# Reading a nanobody's interface with steroid Delta-isomerase

The starting design is a 115-residue nanobody that rests all three of its binding loops, CDR1, CDR2 and CDR3, against steroid Delta-isomerase from Comamonas testosteroni. The structures and binding effects described here may be plausible, but all are computed rather than measured.

Target sequence: MNTPEHMTAVVQRYVAALNAGDLDGIVALFADDATVEDPVGSEPRSGTAAIREFYANSLKLPLAVELTQEVRAVANEAAFAFTVSFEYQGRKTVVAPIDHFRFNGAGKVVSMRALFGEKNIHAGA

Starting nanobody: QLQLVESGGGLVQAGGSMRLSCAASRNFHSYDVGWHRQAPGKQRELVAKIFVRVTDYADSVKGRFTISRDNTKNTVYLQMNSLKVEDTAVYYCAARYFFDDPPYWGQGTQVTVSS

Modelled complex:
Amino acid sequence: MNTPEHMTAVVQRYVAALNAGDLDGIVALFADDATVEDPVGSEPRSGTAAIREFYANSLKLPLAVELTQEVRAVANEAAFAFTVSFEYQGRKTVVAPIDHFRFNGAGKVVSMRALFGEKNIHAGA
Amino acid sequence: QLQLVESGGGLVQAGGSMRLSCAASRNFHSYDVGWHRQAPGKQRELVAKIFVRVTDYADSVKGRFTISRDNTKNTVYLQMNSLKVEDTAVYYCAARYFFDDPPYWGQGTQVTVSS
Repeated sequence: MNTPEHMTAVVQRYVAALNAGDLDGIVALFADDATVEDPVGSEPRSGTAAIREFYANSLKLPLAVELTQEVRAVANEAAFAFTVSFEYQGRKTVVAPIDHFRFNGAGKVVSMRALFGEKNIHAGA
Repeated sequence: QLQLVESGGGLVQAGGSMRLSCAASRNFHSYDVGWHRQAPGKQRELVAKIFVRVTDYADSVKGRFTISRDNTKNTVYLQMNSLKVEDTAVYYCAARYFFDDPPYWGQGTQVTVSS
């Protein structure tokens, strides 16, 4: 049952797992047939192997991930605003997406879509 | 899958100018995009790169080459001015989504600078 409390807890576990570099913890949140579209407009990554590879690549550098607003969770969907901070090519980089999760009947994420464009990427000096 | 196609290469006399294009099959506004070149008998080297609005250049091309991006056309350009014979190479476009490995590569375009 996808209560708002369950969906919010999944978002919080996703954020915590990213911060901890916990690849298995991230992948465990997704259904076996889930898709990850990151960013929106790219070819979705489909299935456990592709999703694991995507997040393994993301975790090559330590990430600082922070929710910036309360999670919106209703029906079988959640959306959340957050920042991801890391050092890339010697520069501090902050990406500020809004992500969307859709959940299946078992409470697993079946679809993740990351909404951000060029204006939501801040590469400092 | 992201596909990259380079164009704009050819023959040019020393002191001349040429613009290369790297067209992407999808939007790649969040990609780190680089131009590399490989001259005969040499290792492939990074020439210029652009990430969002931040650019970086190899010392050998600073002041002569300019990388730019037009996200409405899904294209990255390399403007090459004051060309020298030593700029002769196959030029390759590469794009990487943040930490993803390996990067996507184009097929390359030949630039030949004659004296």

Residues are numbered sequentially along each chain, without an antibody numbering scheme. In CDR3, Tyr97, Phe98 and Phe99 meet a largely hydrophobic target surface, while Asp100 and Asp101 form salt bridges with target Arg45 and Lys60. CDR2 lies against target Tyr88, Ile121 and their neighbours, and CDR1 reaches target Glu43 and the stretch from Phe116 to Glu118.

## CDR2 and its CDR3 neighbours

Binder Phe51 rests against target Tyr88, Thr93 and Ala123. Could Phe51Tyr cost the binder some of its grip? Yes, the predicted grip loosens, and the starting design remains the current lead. Tyr51 keeps target Tyr88 but trades Thr93 and Ala123 for Ile121, and binder Arg26 loses its salt bridge to target Glu43. Accommodating the added hydroxyl may disturb the fit.

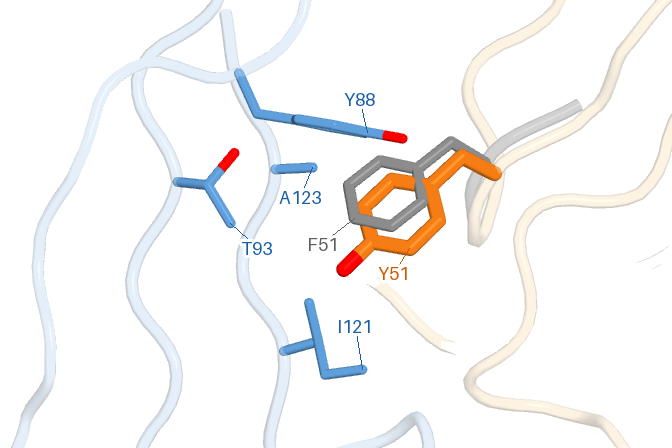
Phe51Tyr, with the old side chain in gray, the new one in orange, and target Tyr88, Thr93, Ile121 and Ala123 in blue. Throughout, dashed lines are the polar contacts of just the one model drawn; the discussion ignores those that don't recur across predictions.

Next door, binder Val52 touches target Ile121. Is the Val52Phe variant worth synthesizing for tighter binding? No, it is predicted to bind worse and is dropped. The ring reaches target Phe86 and Val95 as well, but the binder shifts and its Asp32 loses hydrogen bonds to target Tyr88 and Gln89. The extra bulk seems to fit only at the expense of existing contacts.

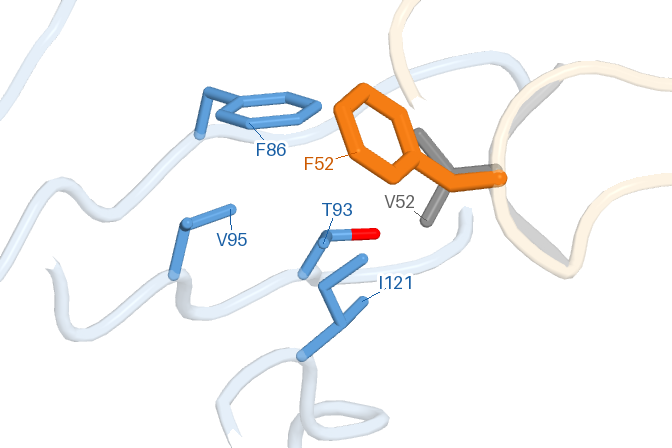
Val52Phe near target Phe86, Thr93, Val95 and Ile121, with the old binder overlaid on the new pose.

Phe51Tyr/Arg53Asp/Phe98Pro/Pro102Arg alters CDR2 and CDR3 together. Beforehand, binder Phe51 sits as described, Arg53 pairs with target Glu118, and Pro102 has no lasting contact. Binder Phe98 touches target Phe86, Val95 and Phe116, and its backbone hydrogen-bonds to Tyr88. Is it true that this combination would impair recognition? No, predicted recognition improves greatly, and this variant becomes the current lead.

Tyr51 now touches target Tyr88, Ile121 and Ala123, Pro98 touches Tyr88, and neither Asp53 nor Arg102 has a steady partner. Binder Phe99 leaves target Tyr88, gaining contact with Phe54 and hydrogen bonds from its backbone to Ser58. A reshaped CDR3 may explain the gain, but no single substitution can take the credit, and Phe51Tyr alone is unfavorable.

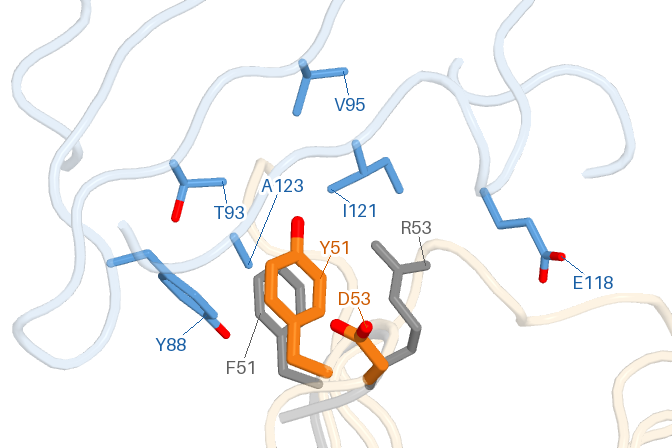
Phe51Tyr/Arg53Asp among target Tyr88, Thr93, Val95, Glu118, Ile121 and Ala123.

With binder Tyr51 against target Tyr88, Ile121 and Ala123, what does Tyr51Met do to the strength of the complex? It weakens the modelled complex, so tyrosine stays. Methionine loses target Tyr88 and only grazes the other two, suggesting that a flat ring fills this spot better than a flexible chain.

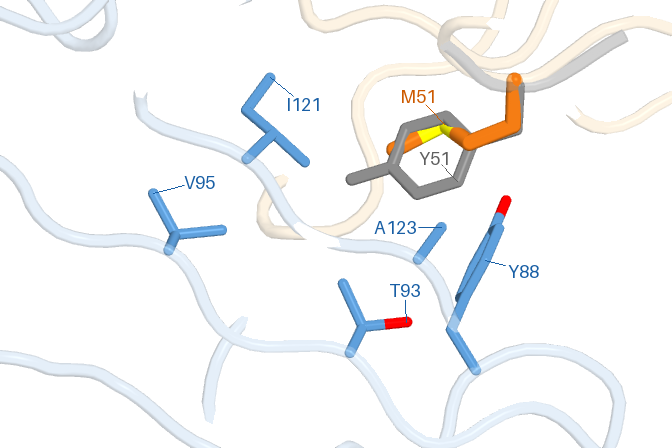
Tyr51Met beside target Tyr88, Thr93, Val95, Ile121 and Ala123.

## Around target Phe116 and Tyr88

In CDR1, Ser30 lies against target Phe116. Is Ser30Pro affinity-enhancing, affinity-reducing or affinity-neutral? It is computed to be neutral and is not kept. Proline adds contact with target Pro39, but CDR2 loses some packing on target Ile121 and Ala123, so gains and losses may cancel.

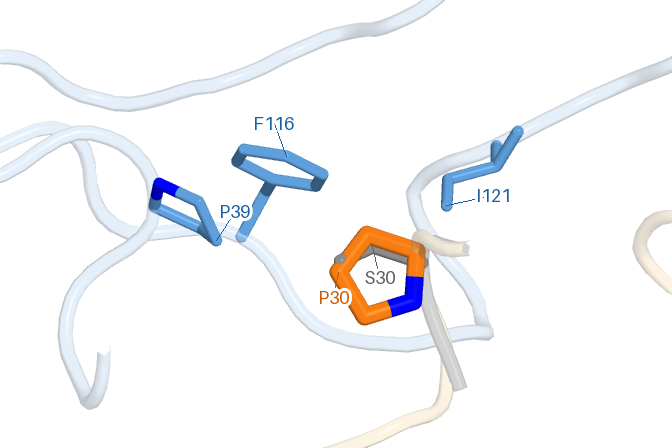
Ser30Pro near target Pro39, Phe116 and Ile121.

Arg96, in CDR3, only brushes target Tyr88. Could Arg96Val loosen the binder's grip? No, the predicted grip tightens slightly, and the substitution joins the current lead. Val96 makes no persistent contact with the target, so the contacts do not explain this small gain.

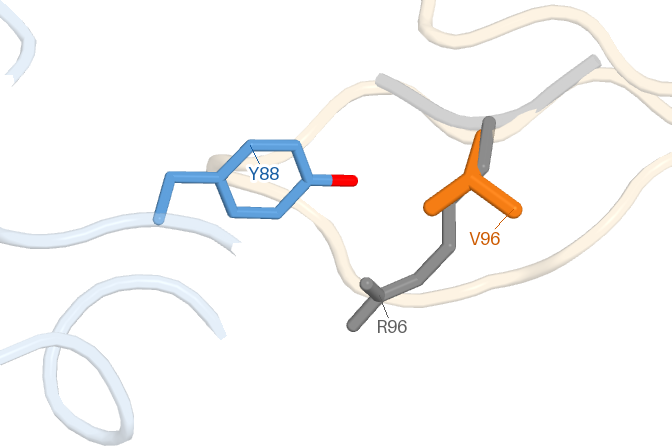
Arg96Val beside target Tyr88.

Binder Ser30 still rests on target Phe116. Would Ser30Asn be worth making for tighter binding? Probably not, since predicted binding is about the same, and serine stays. Asparagine adds contact with target Pro39 and a hydrogen bond to the Phe116 backbone. However, binder His29 loses its packing on target Gly117 and Glu118, which may offset the benefit.

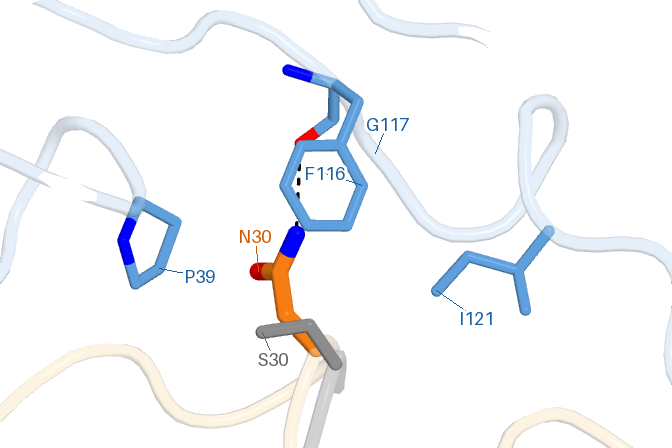
Ser30Asn with target Pro39, Phe116, Gly117 and Ile121.

## The rim and the hydrophobic patch

Val54, in CDR2, touches target Arg91 and Ala123. Is it true that Val54Glu would impair recognition? No, recognition is expected to hold steady, and the current lead stands. Glutamate keeps both contacts, reaches target Gly124 and forms a salt bridge with Arg91. Such a pair may barely repay the cost of taking its charges away from water.

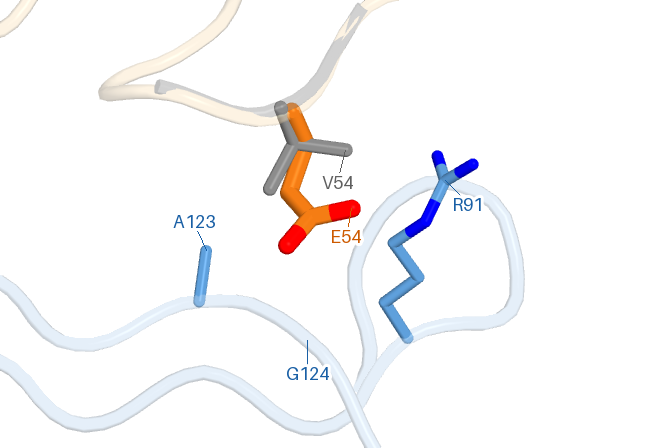
Val54Glu near target Arg91, Ala123 and Gly124.

Binder Pro98 leans on target Tyr88. What does Pro98Phe, which restores the starting residue, do to the strength of the complex? Nothing notable is predicted, and proline is retained. The ring meets target Phe86 and Ile121 instead, apparently an even trade. Proline therefore seems unnecessary for maintaining the earlier large gain.

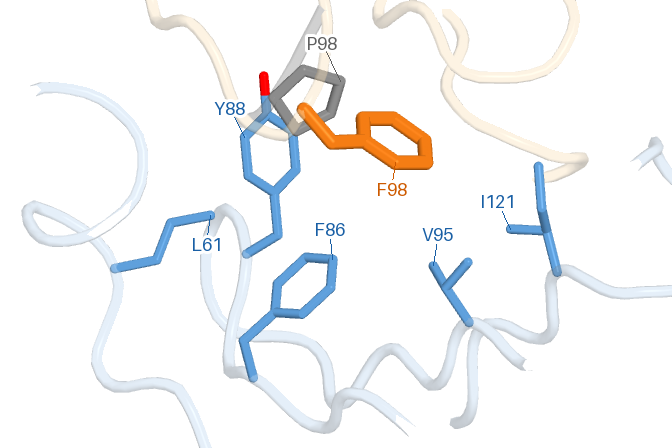
Pro98Phe among target Leu61, Phe86, Tyr88, Val95 and Ile121.

Val54His replaces the binder valine that touches target Arg91 and Ala123. Would you class it as enhancing, reducing or neutral for affinity? The prediction is neutral, so valine stays. Histidine preserves those contacts and hydrogen-bonds to the backbone of target Ala123 and Gly124. So near the chain's end, that backbone may be too mobile or well hydrated to reward new bonds.

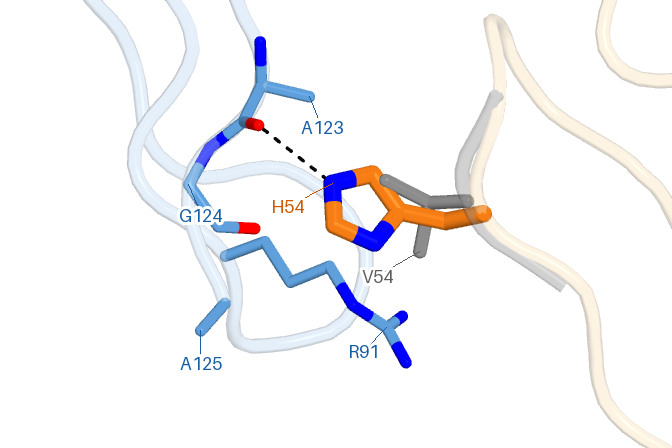
Val54His beside target Arg91, Ala123, Gly124 and Ala125.

Arg26, in CDR1, lies along target Gly41 and Ser42 and hydrogen-bonds to the Gly41 backbone. Could Arg26Asn cost some grip? No, the modelled grip stays much as before, and the variant is set aside. Asparagine only skims target Gly41, which suggests that the arginine's contacts contribute little in the current lead.

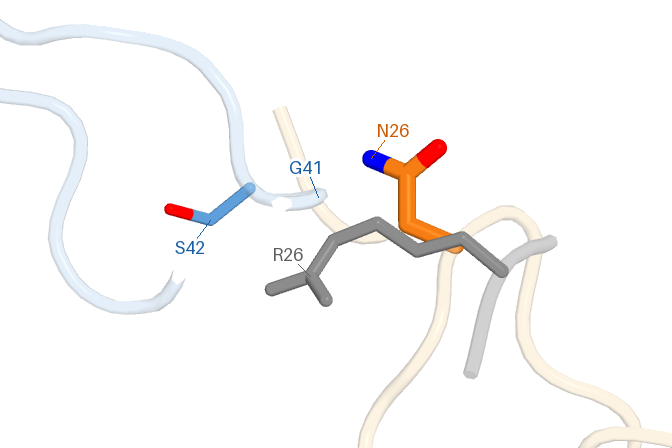
Arg26Asn next to target Gly41 and Ser42.

## The middle of CDR3

Pro98Val exchanges the binder proline on target Tyr88 for a branched side chain. Is it worth synthesizing for a tighter complex? No, it is expected to bind worse and is not carried forward. Valine keeps target Tyr88 and adds Phe86, so its own contacts do not explain the loss. Elsewhere, binder Asp53 approaches the like-charged target Glu118, but that also happens in the neutral Arg26Asn variant. Since proline and phenylalanine both serve here, branching next to the backbone may suit this loop poorly.

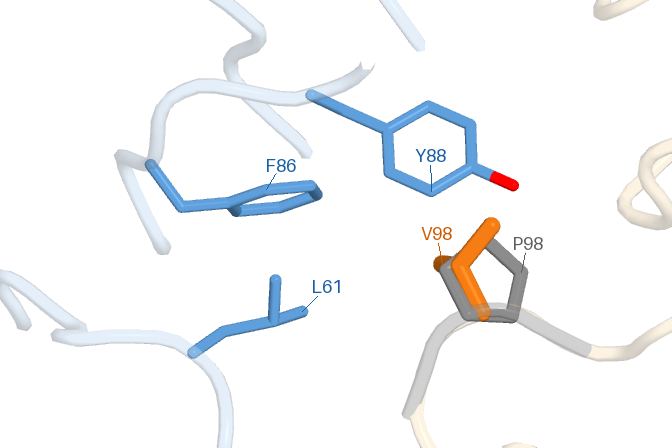
Pro98Val with target Leu61, Phe86 and Tyr88.

Binder Tyr97 hydrogen-bonds to target Asp38 and nestles among Asp38, Pro39, Phe54 and Phe116. Is it true that Tyr97Asp would impair recognition? Yes, predicted recognition suffers, and tyrosine stays. Aspartate makes only glancing contact with target Asn57, and the binder shifts. A short, charged side chain probably cannot replace the ring's packing, and target Asp38 may repel it.

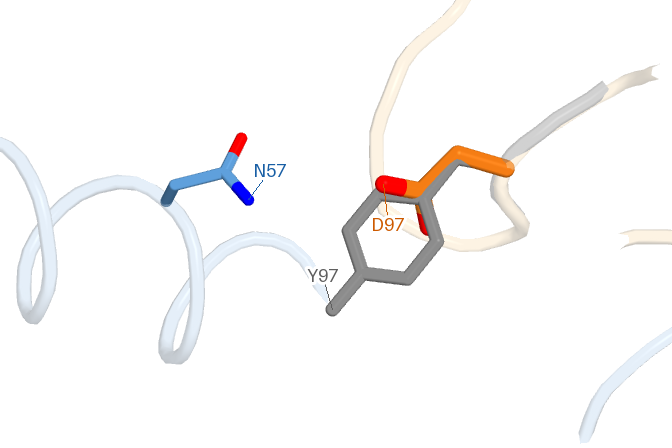
Tyr97Asp near target Asn57, with the old binder overlaid on the new pose.

## Around target Ile121

Binder Val52 sits against target Ile121. How does Val52Asn affect the strength of the complex? The computed strength hardly changes, and valine remains. Asparagine keeps the contact and hydrogen-bonds to the Ile121 backbone, while binder Asp100 loses a backbone hydrogen bond to target Asn57. Taken with Val52Phe, this suggests that size matters more than polarity here.

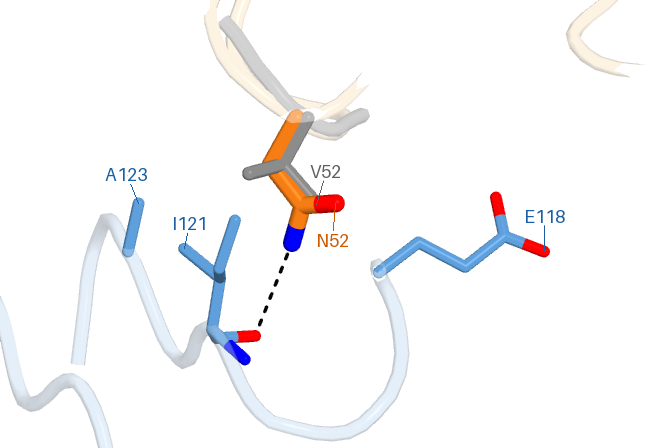
Val52Asn beside target Glu118, Ile121 and Ala123.

His29, in CDR1, touches target Gly117 and Glu118 and hydrogen-bonds to the Glu118 backbone. Does His29Phe enhance affinity, reduce it or leave it alone? It slightly enhances predicted affinity, and this variant becomes the current lead. Phenylalanine gives up the hydrogen bond but keeps both neighbours and adds target Phe116 and Ile121. The broader hydrophobic contact probably outweighs the lost bond.

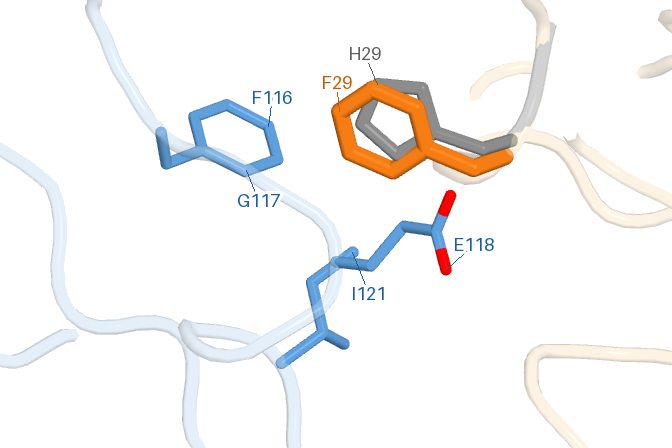
His29Phe among target Phe116, Gly117, Glu118 and Ile121.

## The interface as a whole

The best design overall carries His29Phe/Phe51Tyr/Arg53Asp/Arg96Val/Phe98Pro/Pro102Arg. It is predicted to bind far better than the start, and its interface is modelled with confidence.

Final sequence: QLQLVESGGGLVQAGGSMRLSCAASRNFFSYDVGWHRQAPGKQRELVAKIYVDVTDYADSVKGRFTISRDNTKNTVYLQMNSLKVEDTAVYYCAAVYPFDDRPYWGQGTQVTVSS

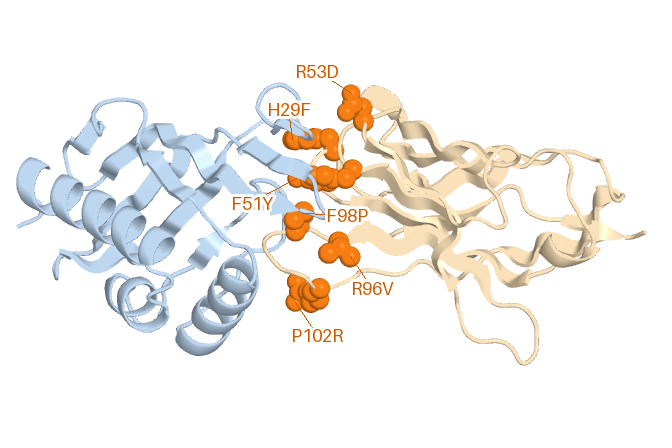
The final complex, with the target in pale blue, the binder in pale orange and the side chains that differ from the start as orange spheres.

The predictions favor a binder that covers this target's hydrophobic surfaces with aromatic rings. Binder Tyr97 combines packing with a hydrogen bond to target Asp38, position 51 does better with a ring against target Tyr88 than with methionine, and Phe29 adds a little beside target Phe116 and Ile121. Binder Phe99 meets target Phe54, Leu61, Val84, Phe86 and Val95, while binder Asp32, Asp100 and Asp101 supply hydrogen bonds and salt bridges, although no variant tests these four positions.

The models also favor a modestly sized side chain at binder position 52, proline or phenylalanine at 98 and, slightly, valine over arginine at 96. Extra polar bonds from positions 30 and 54 bring no predicted gain. The choices they disfavor are a bulky ring at 52, valine at 98 and a short acidic side chain in place of Tyr97.